User: The target is an HTH arsR-type domain-containing protein from Micrococcaceae: MSTSILMNRTRSQILRFLIRSGPSTPGVLASGLQASRATVRRHLLVLESAGYIQALADERYSAHASLVECHLIDLAAQYSVQIPPTTALPLVQD

The starting design is an 86-residue minibinder: NEEEEEEIEELLEMLLEAAEEALEVLLSAKGGDGQEAFEEVLKRFFKIMRKVLKKSKSSSPKVIEKVLEALEKFMEVFEKFMEQFQ

The predicted pose of the binder on its target:
Amino acid sequence: MSTSILMNRTRSQILRFLIRSGPSTPGVLASGLQASRATVRRHLLVLESAGYIQALADERYSAHASLVECHLIDLAAQYSVQIPPTTALPLVQD
Amino acid sequence: NEEEEEEIEELLEMLLEAAEEALEVLLSAKGGDGQEAFEEVLKRFFKIMRKVLKKSKSSSPKVIEKVLEALEKFMEVFEKFMEQFQ
């Protein structure tokens, strides 16, 4: 995947929820976002492997807001100068 | 300080306005140059996004959340762009 992990609406919504509400379980996230648990778990794996969230001992996930900020700055710098082809831009995925 | 906070609020408003402008460009861009016009709005959106993030104090959760909210709105408009121009 050559597109940014942060350019996905579901992953962005997960991050916003965690930043706003604090550490949350996949069930709480699924309910809050009105999404399936399977969808939420899939995006949590992507976010965790990229380092944007951290699993806690009690099955909750916490967002690394400062790391998200740093990578948003990088994303903004990239797209403010060079626009990837339209077909390469990320879309909402299940 | 209050002056920096006001500048950050203004930039956040400009960021949302750029996302709304993207929708206006999409709705009014009939003809062959609609993709180019949208790409210019996309560049401007991300220039404003970079500016607000660099100007805010590091690790401000409120600013980060508002930037993500604006980004989500922009991605929604982009999804409609892809449906129209693909």

Where do they meet?

Expert: Binder helix 2 lies along the target from Leu72 to Ile83, while helix 3 covers target Met7 and a basic patch of Arg9, Arg16 and Arg20. All structures and binding outcomes here are computed predictions, not measurements.

User: With the start as the reference, what do Ser59Tyr and Glu79Gln do?

Expert: Predicted affinity is about the same, so the reference stays. Binder loop residue 59 trades a backbone hydrogen bond to target Glu69 for contact with Ser66, and residue 79 loses its salt bridge to target Arg9.

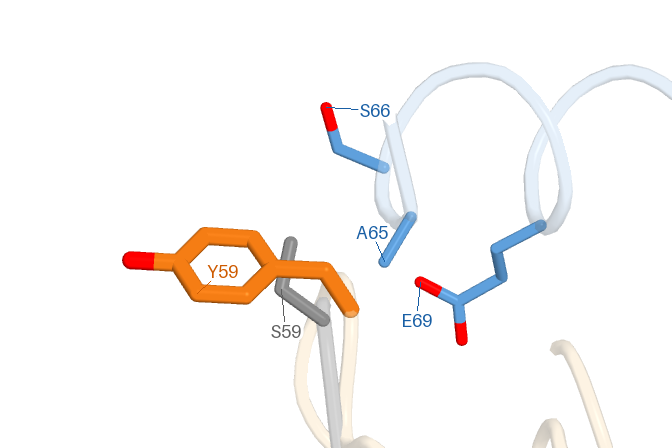
Ser59Tyr, with the old side chain gray, the new one orange, and target Ala65, Ser66 and Glu69 blue. Dashes in these pictures mark polar contacts in a single prediction; a bond that most other predictions lack is treated as absent in the text.

User: And Gln35Ile with Glu65Leu?

Expert: Predicted affinity is higher, and this variant becomes the reference. On helix 3, binder residue 65 gives up salt bridges to target Arg16 and Arg20 but rests against both and Ile19. Leucine plausibly suits that isoleucine and the arginines' hydrocarbon stems. Binder residue 35 makes no lasting contact, though its contribution cannot be excluded.

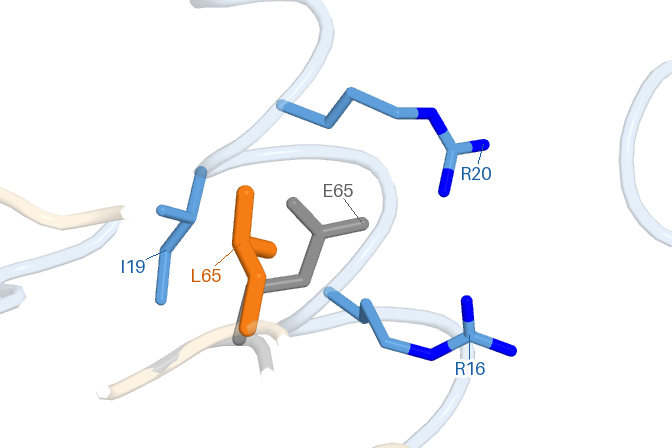
Glu65Leu beside target Arg16, Ile19 and Arg20.

User: What about Leu42Ala with Leu53Lys?

Expert: This helix 2 pair is expected to hurt greatly and is dropped. Binder Leu42 only grazes target Tyr79 and Leu89, while alanine meets Ile83. At 53, lysine keeps target Ile73 and pairs with Glu69 but leaves Leu72, as does binder Met49. Losing that hydrophobic cover may be the cost.

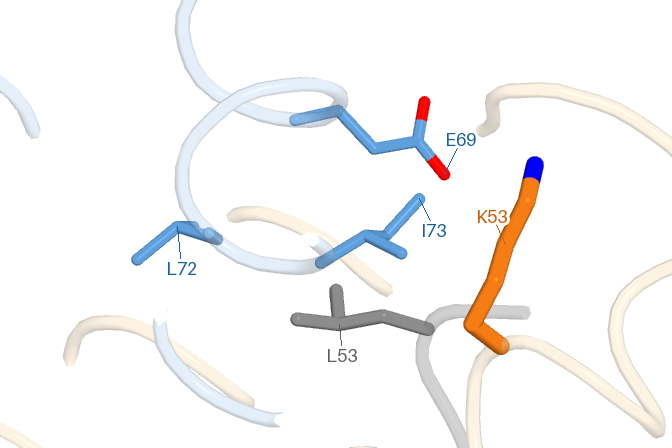
Leu53Lys with target Glu69, Leu72 and Ile73.

User: Leu42Arg alone?

Expert: It is expected to help, and it joins the reference. In place of leucine's glancing contacts, arginine donates a hydrogen bond to the backbone of target Tyr79. Its reach and polar tip probably suit this spot.

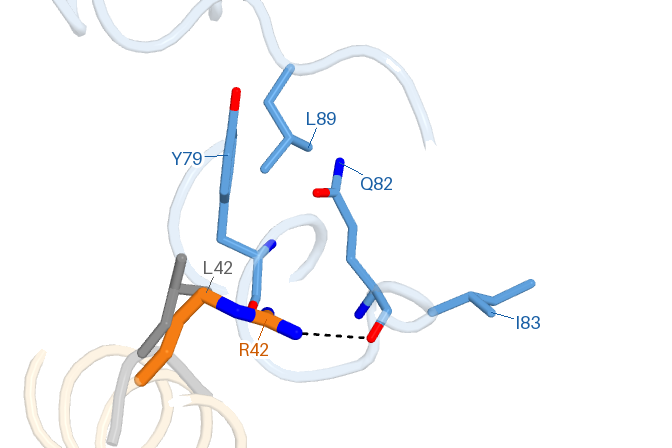
Leu42Arg near target Tyr79, Gln82, Ile83 and Leu89.

User: How does Glu39Tyr fare?

Expert: The prediction hardly moves, so the reference stands. This helix 2 glutamate only brushes target Gln82, and tyrosine finds no steady partner. Binder Arg42 stays against target Tyr79 but loses its hydrogen bond, so that bond may not be arginine's whole advantage.

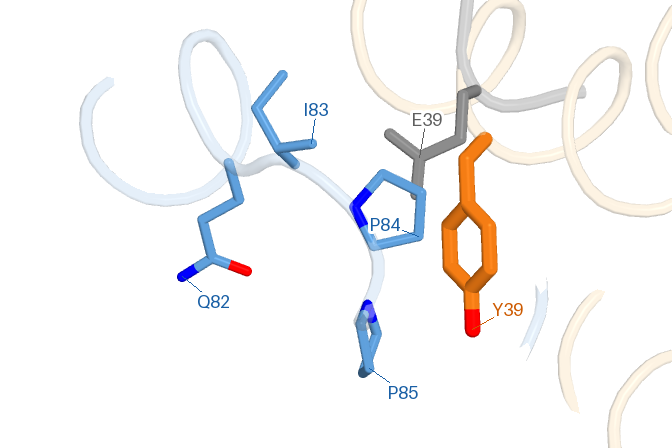
Glu39Tyr with target Gln82, Ile83, Pro84 and Pro85.

User: Arg42Tyr together with Ile64Asn?

Expert: Predicted affinity is far lower, and neither is kept. In the reference, binder Arg42 bonds to target Tyr79, and binder Ile64 sits against target Ala65 and Glu69. The variant cannot be placed reliably on the target, so there are no new contacts to explain the loss.

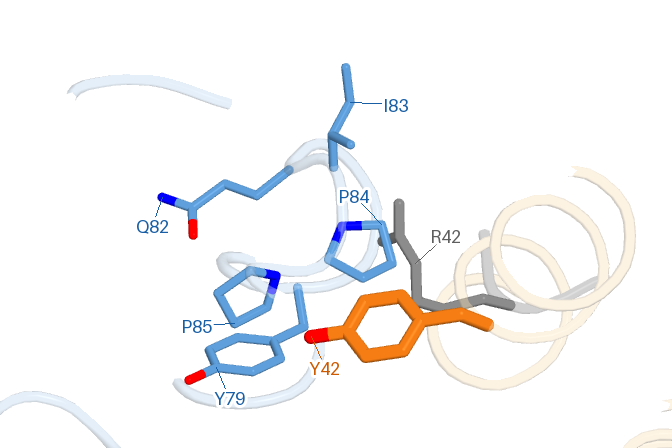
Arg42Tyr near target Tyr79, Gln82 and Ile83.

User: What does Leu71Phe do?

Expert: It leaves predicted affinity essentially level, and leucine stays. On helix 3, the ring keeps target Met7 and adds Leu6, Ser12 and Leu75. Binder Glu72 loses hydrogen bonds to target Ser12 and Gln13, perhaps cancelling the extra packing.

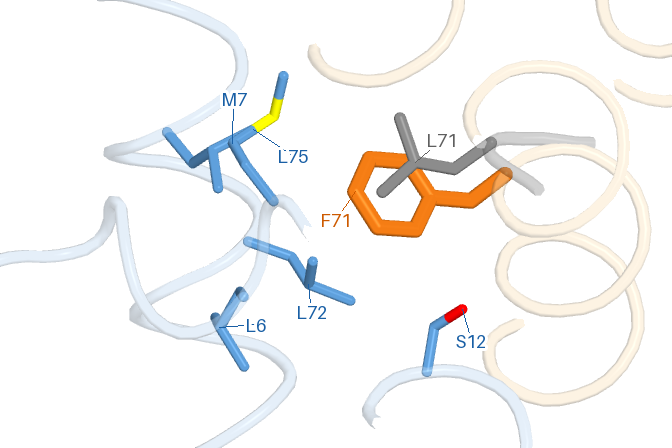
Leu71Phe among target Leu6, Met7, Ser12, Leu72 and Leu75.

User: And Lys43Asn with Leu71Tyr?

Expert: The variant has much lower predicted affinity and is discarded. Binder residue 43 leaves target Ser80 and just skims Tyr79. Binder Tyr71 exchanges target Met7 for Leu6, Ser12 and Leu75, bonding to Leu6's backbone, while hydrogen bonds to target Tyr79 and Ser12 disappear. Accommodating the hydroxyl may disturb the interface, but either replacement could be responsible.

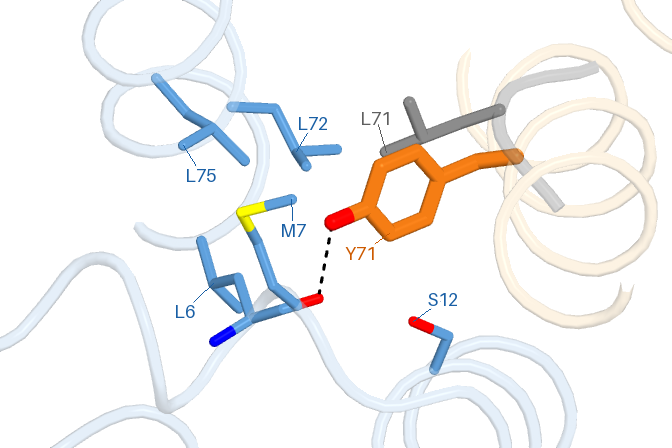
Leu71Tyr among target Leu6, Met7, Ser12, Leu72 and Leu75.

User: Leu16Arg, in binder helix 1?

Expert: No real change is predicted, and it is not adopted. Neither side chain makes steady contact with the target.

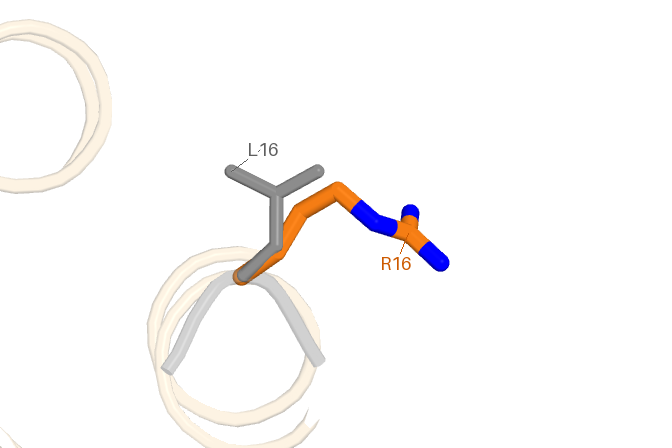
Leu16Arg, with no target residue near enough to draw.

User: What about Arg50Leu?

Expert: Predicted affinity is similar, so arginine remains. From helix 2, both side chains cover target Ala76 and Ala77, suggesting that hydrocarbon contact suffices here. Leucine adds target Ile73, but binder Lys54 lets go of it.

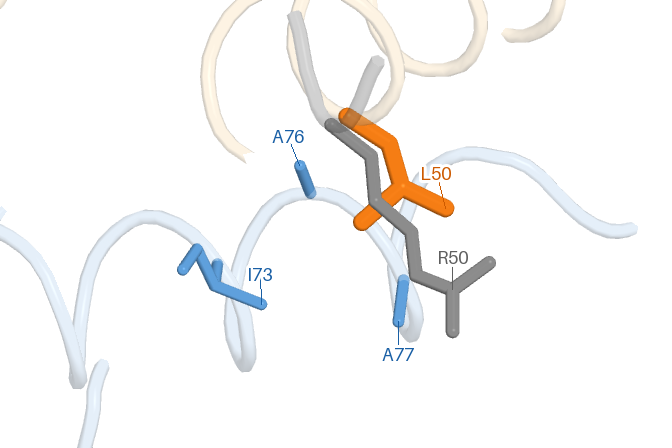
Arg50Leu against target Ile73, Ala76 and Ala77.

User: Leu65Met plus Phe81Ile?

Expert: These replacements are expected to hurt and are left out. Methionine touches target Arg16, Ile19 and Arg20 just as leucine does, and binder residue 81 has no stable target contact either way. The contacts do not explain the decline.

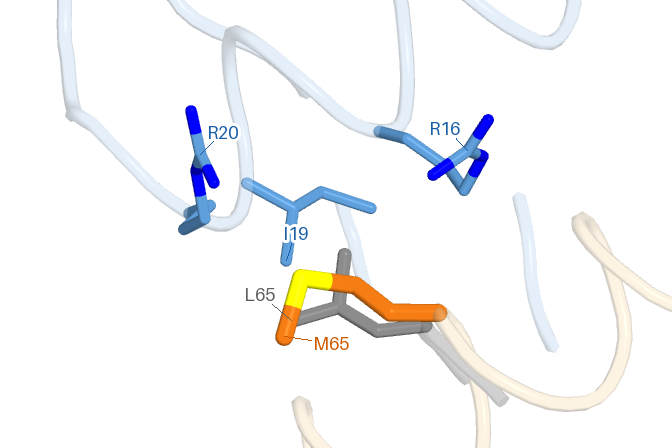
Leu65Met beside target Arg16, Ile19 and Arg20.

User: How about Phe46Trp with Met49Val?

Expert: Predicted affinity is sharply lower, so the reference holds. On helix 2, tryptophan retains target Leu75, Ala76, Tyr79 and Ser80 and adds Met7. The shorter valine keeps target Ala76 but loses Leu72. Crowding by the larger ring, lost packing or valine's poorer fit to a helix could each contribute.

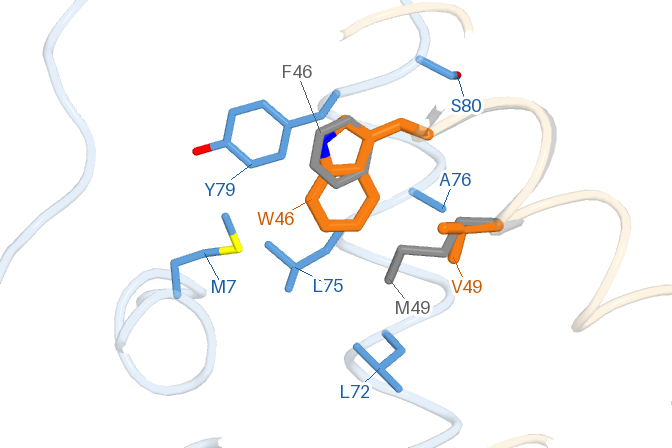
Phe46Trp and Met49Val with target Met7, Leu72, Leu75, Ala76, Tyr79 and Ser80.

User: Glu79Asp?

Expert: It is expected to be neutral and is not carried forward. The shorter acid on helix 3 loses the salt bridge to target Arg9. As with glutamine here, that bridge appears dispensable.

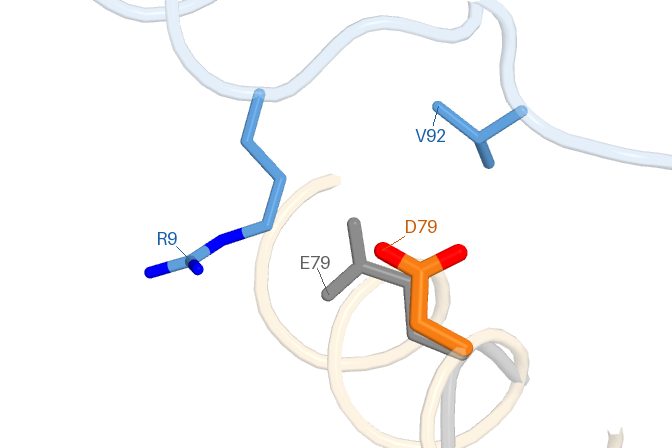
Glu79Asp with target Arg9 and Val92.

User: What happens with Arg42Ile?

Expert: Predicted affinity is lower, so arginine is retained. Isoleucine leans on target Ile83, but its side chain cannot hydrogen-bond to Tyr79's backbone. Like leucine, it seems less suited here than a long polar residue.

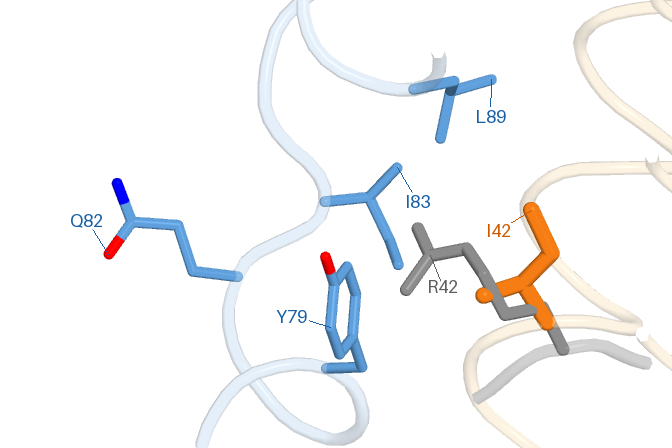
Arg42Ile near target Tyr79, Gln82, Ile83 and Leu89.

User: Val67Ala with Glu72Val?

Expert: Little difference is predicted, and the reference is unchanged. Binder residue 67 scarcely reaches target Leu72 in either form. Binder residue 72 swaps hydrogen bonds to target Ser12 and Gln13 and a salt bridge to Arg16 for packing against Met7 and Arg9, which may compensate.

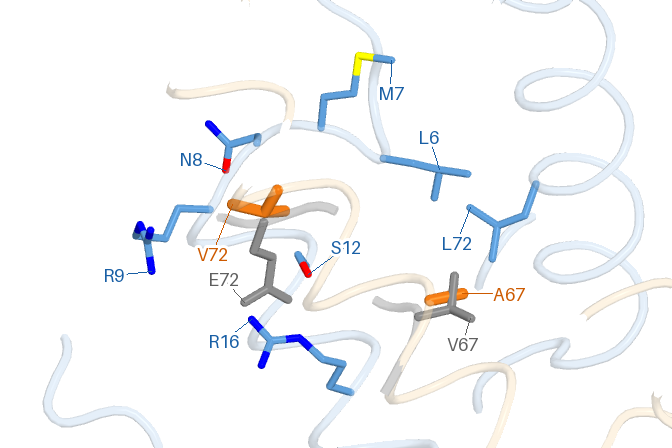
Glu72Val and Val67Ala with target Met7, Arg9, Ser12, Arg16 and Leu72.

User: And Leu65Lys with Glu76Lys?

Expert: Together they are expected to hurt, and both are set aside. Binder residue 65 still meets target Arg16, Ile19 and Arg20, and residue 76 still meets target Arg9, but both now bring positive charge to a basic surface. Repulsion is a likely cause, and binder Leu71 also loses target Met7.

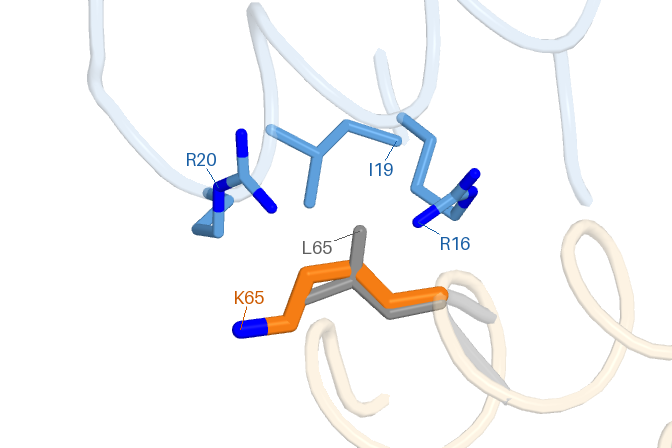
Leu65Lys beside target Arg16, Ile19 and Arg20.

User: Lys43Arg with Ser59Gly?

Expert: Predicted affinity holds steady, and neither is adopted. Arginine keeps target Ser80 and adds Val81. Glycine preserves the loop's hydrogen bond to target Glu69, which uses the binder's backbone and needs no side chain.

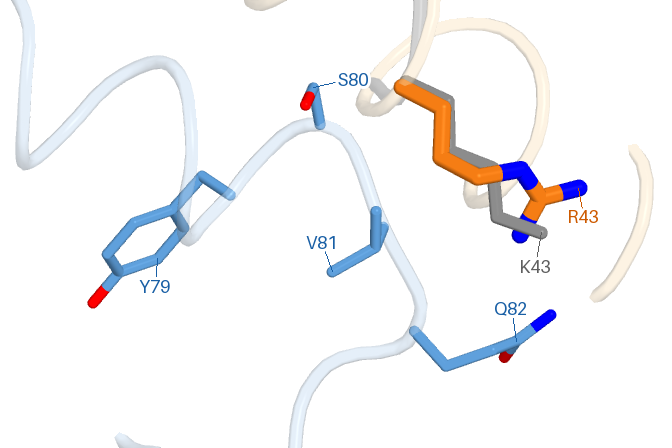
Lys43Arg with target Tyr79, Ser80, Val81 and Gln82.

User: Which design is best overall?

Expert: The reference carrying Gln35Ile, Leu42Arg and Glu65Leu has far higher predicted affinity than the start, with a confidently modelled interface. Its sequence is: NEEEEEEIEELLEMLLEAAEEALEVLLSAKGGDGIEAFEEVRKRFFKIMRKVLKKSKSSSPKVILKVLEALEKFMEVFEKFMEQFQ

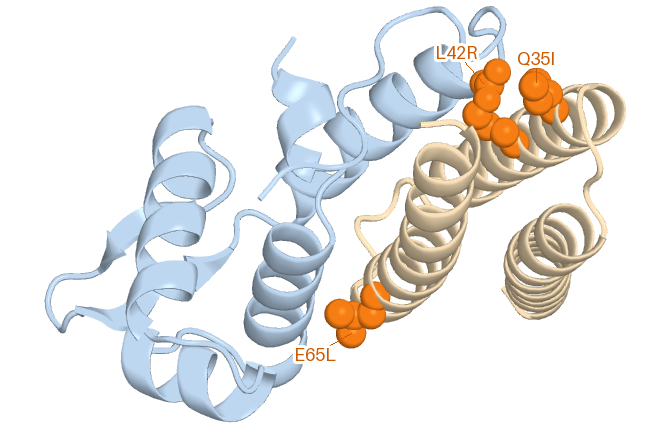
The final complex, with the target pale blue, the binder pale orange and the changed side chains as orange spheres.

User: What does this target want from a binder?

Expert: The predictions favor a hydrophobic center, with binder Phe46, Met49, Leu53 and Leu68 covering the target helix from Leu72 to Ser80, and binder Ile64 and Leu71 packed alongside. They favor arginine at binder position 42, reaching target Tyr79's backbone, and leucine at 65, against target Ile19 and its neighboring arginines. The preference at 42 rests on single replacements, whereas that at 65 comes only from pairs. Binder positions 16, 39, 50, 59, 67, 72 and 79 tolerate the replacements tried.

The predictions disfavor aliphatic residues at 42. From paired replacements, they also argue against lysines facing the target's basic patch, polar groups at 53, 64 or 71, and resizing the side chains at 46 and 49.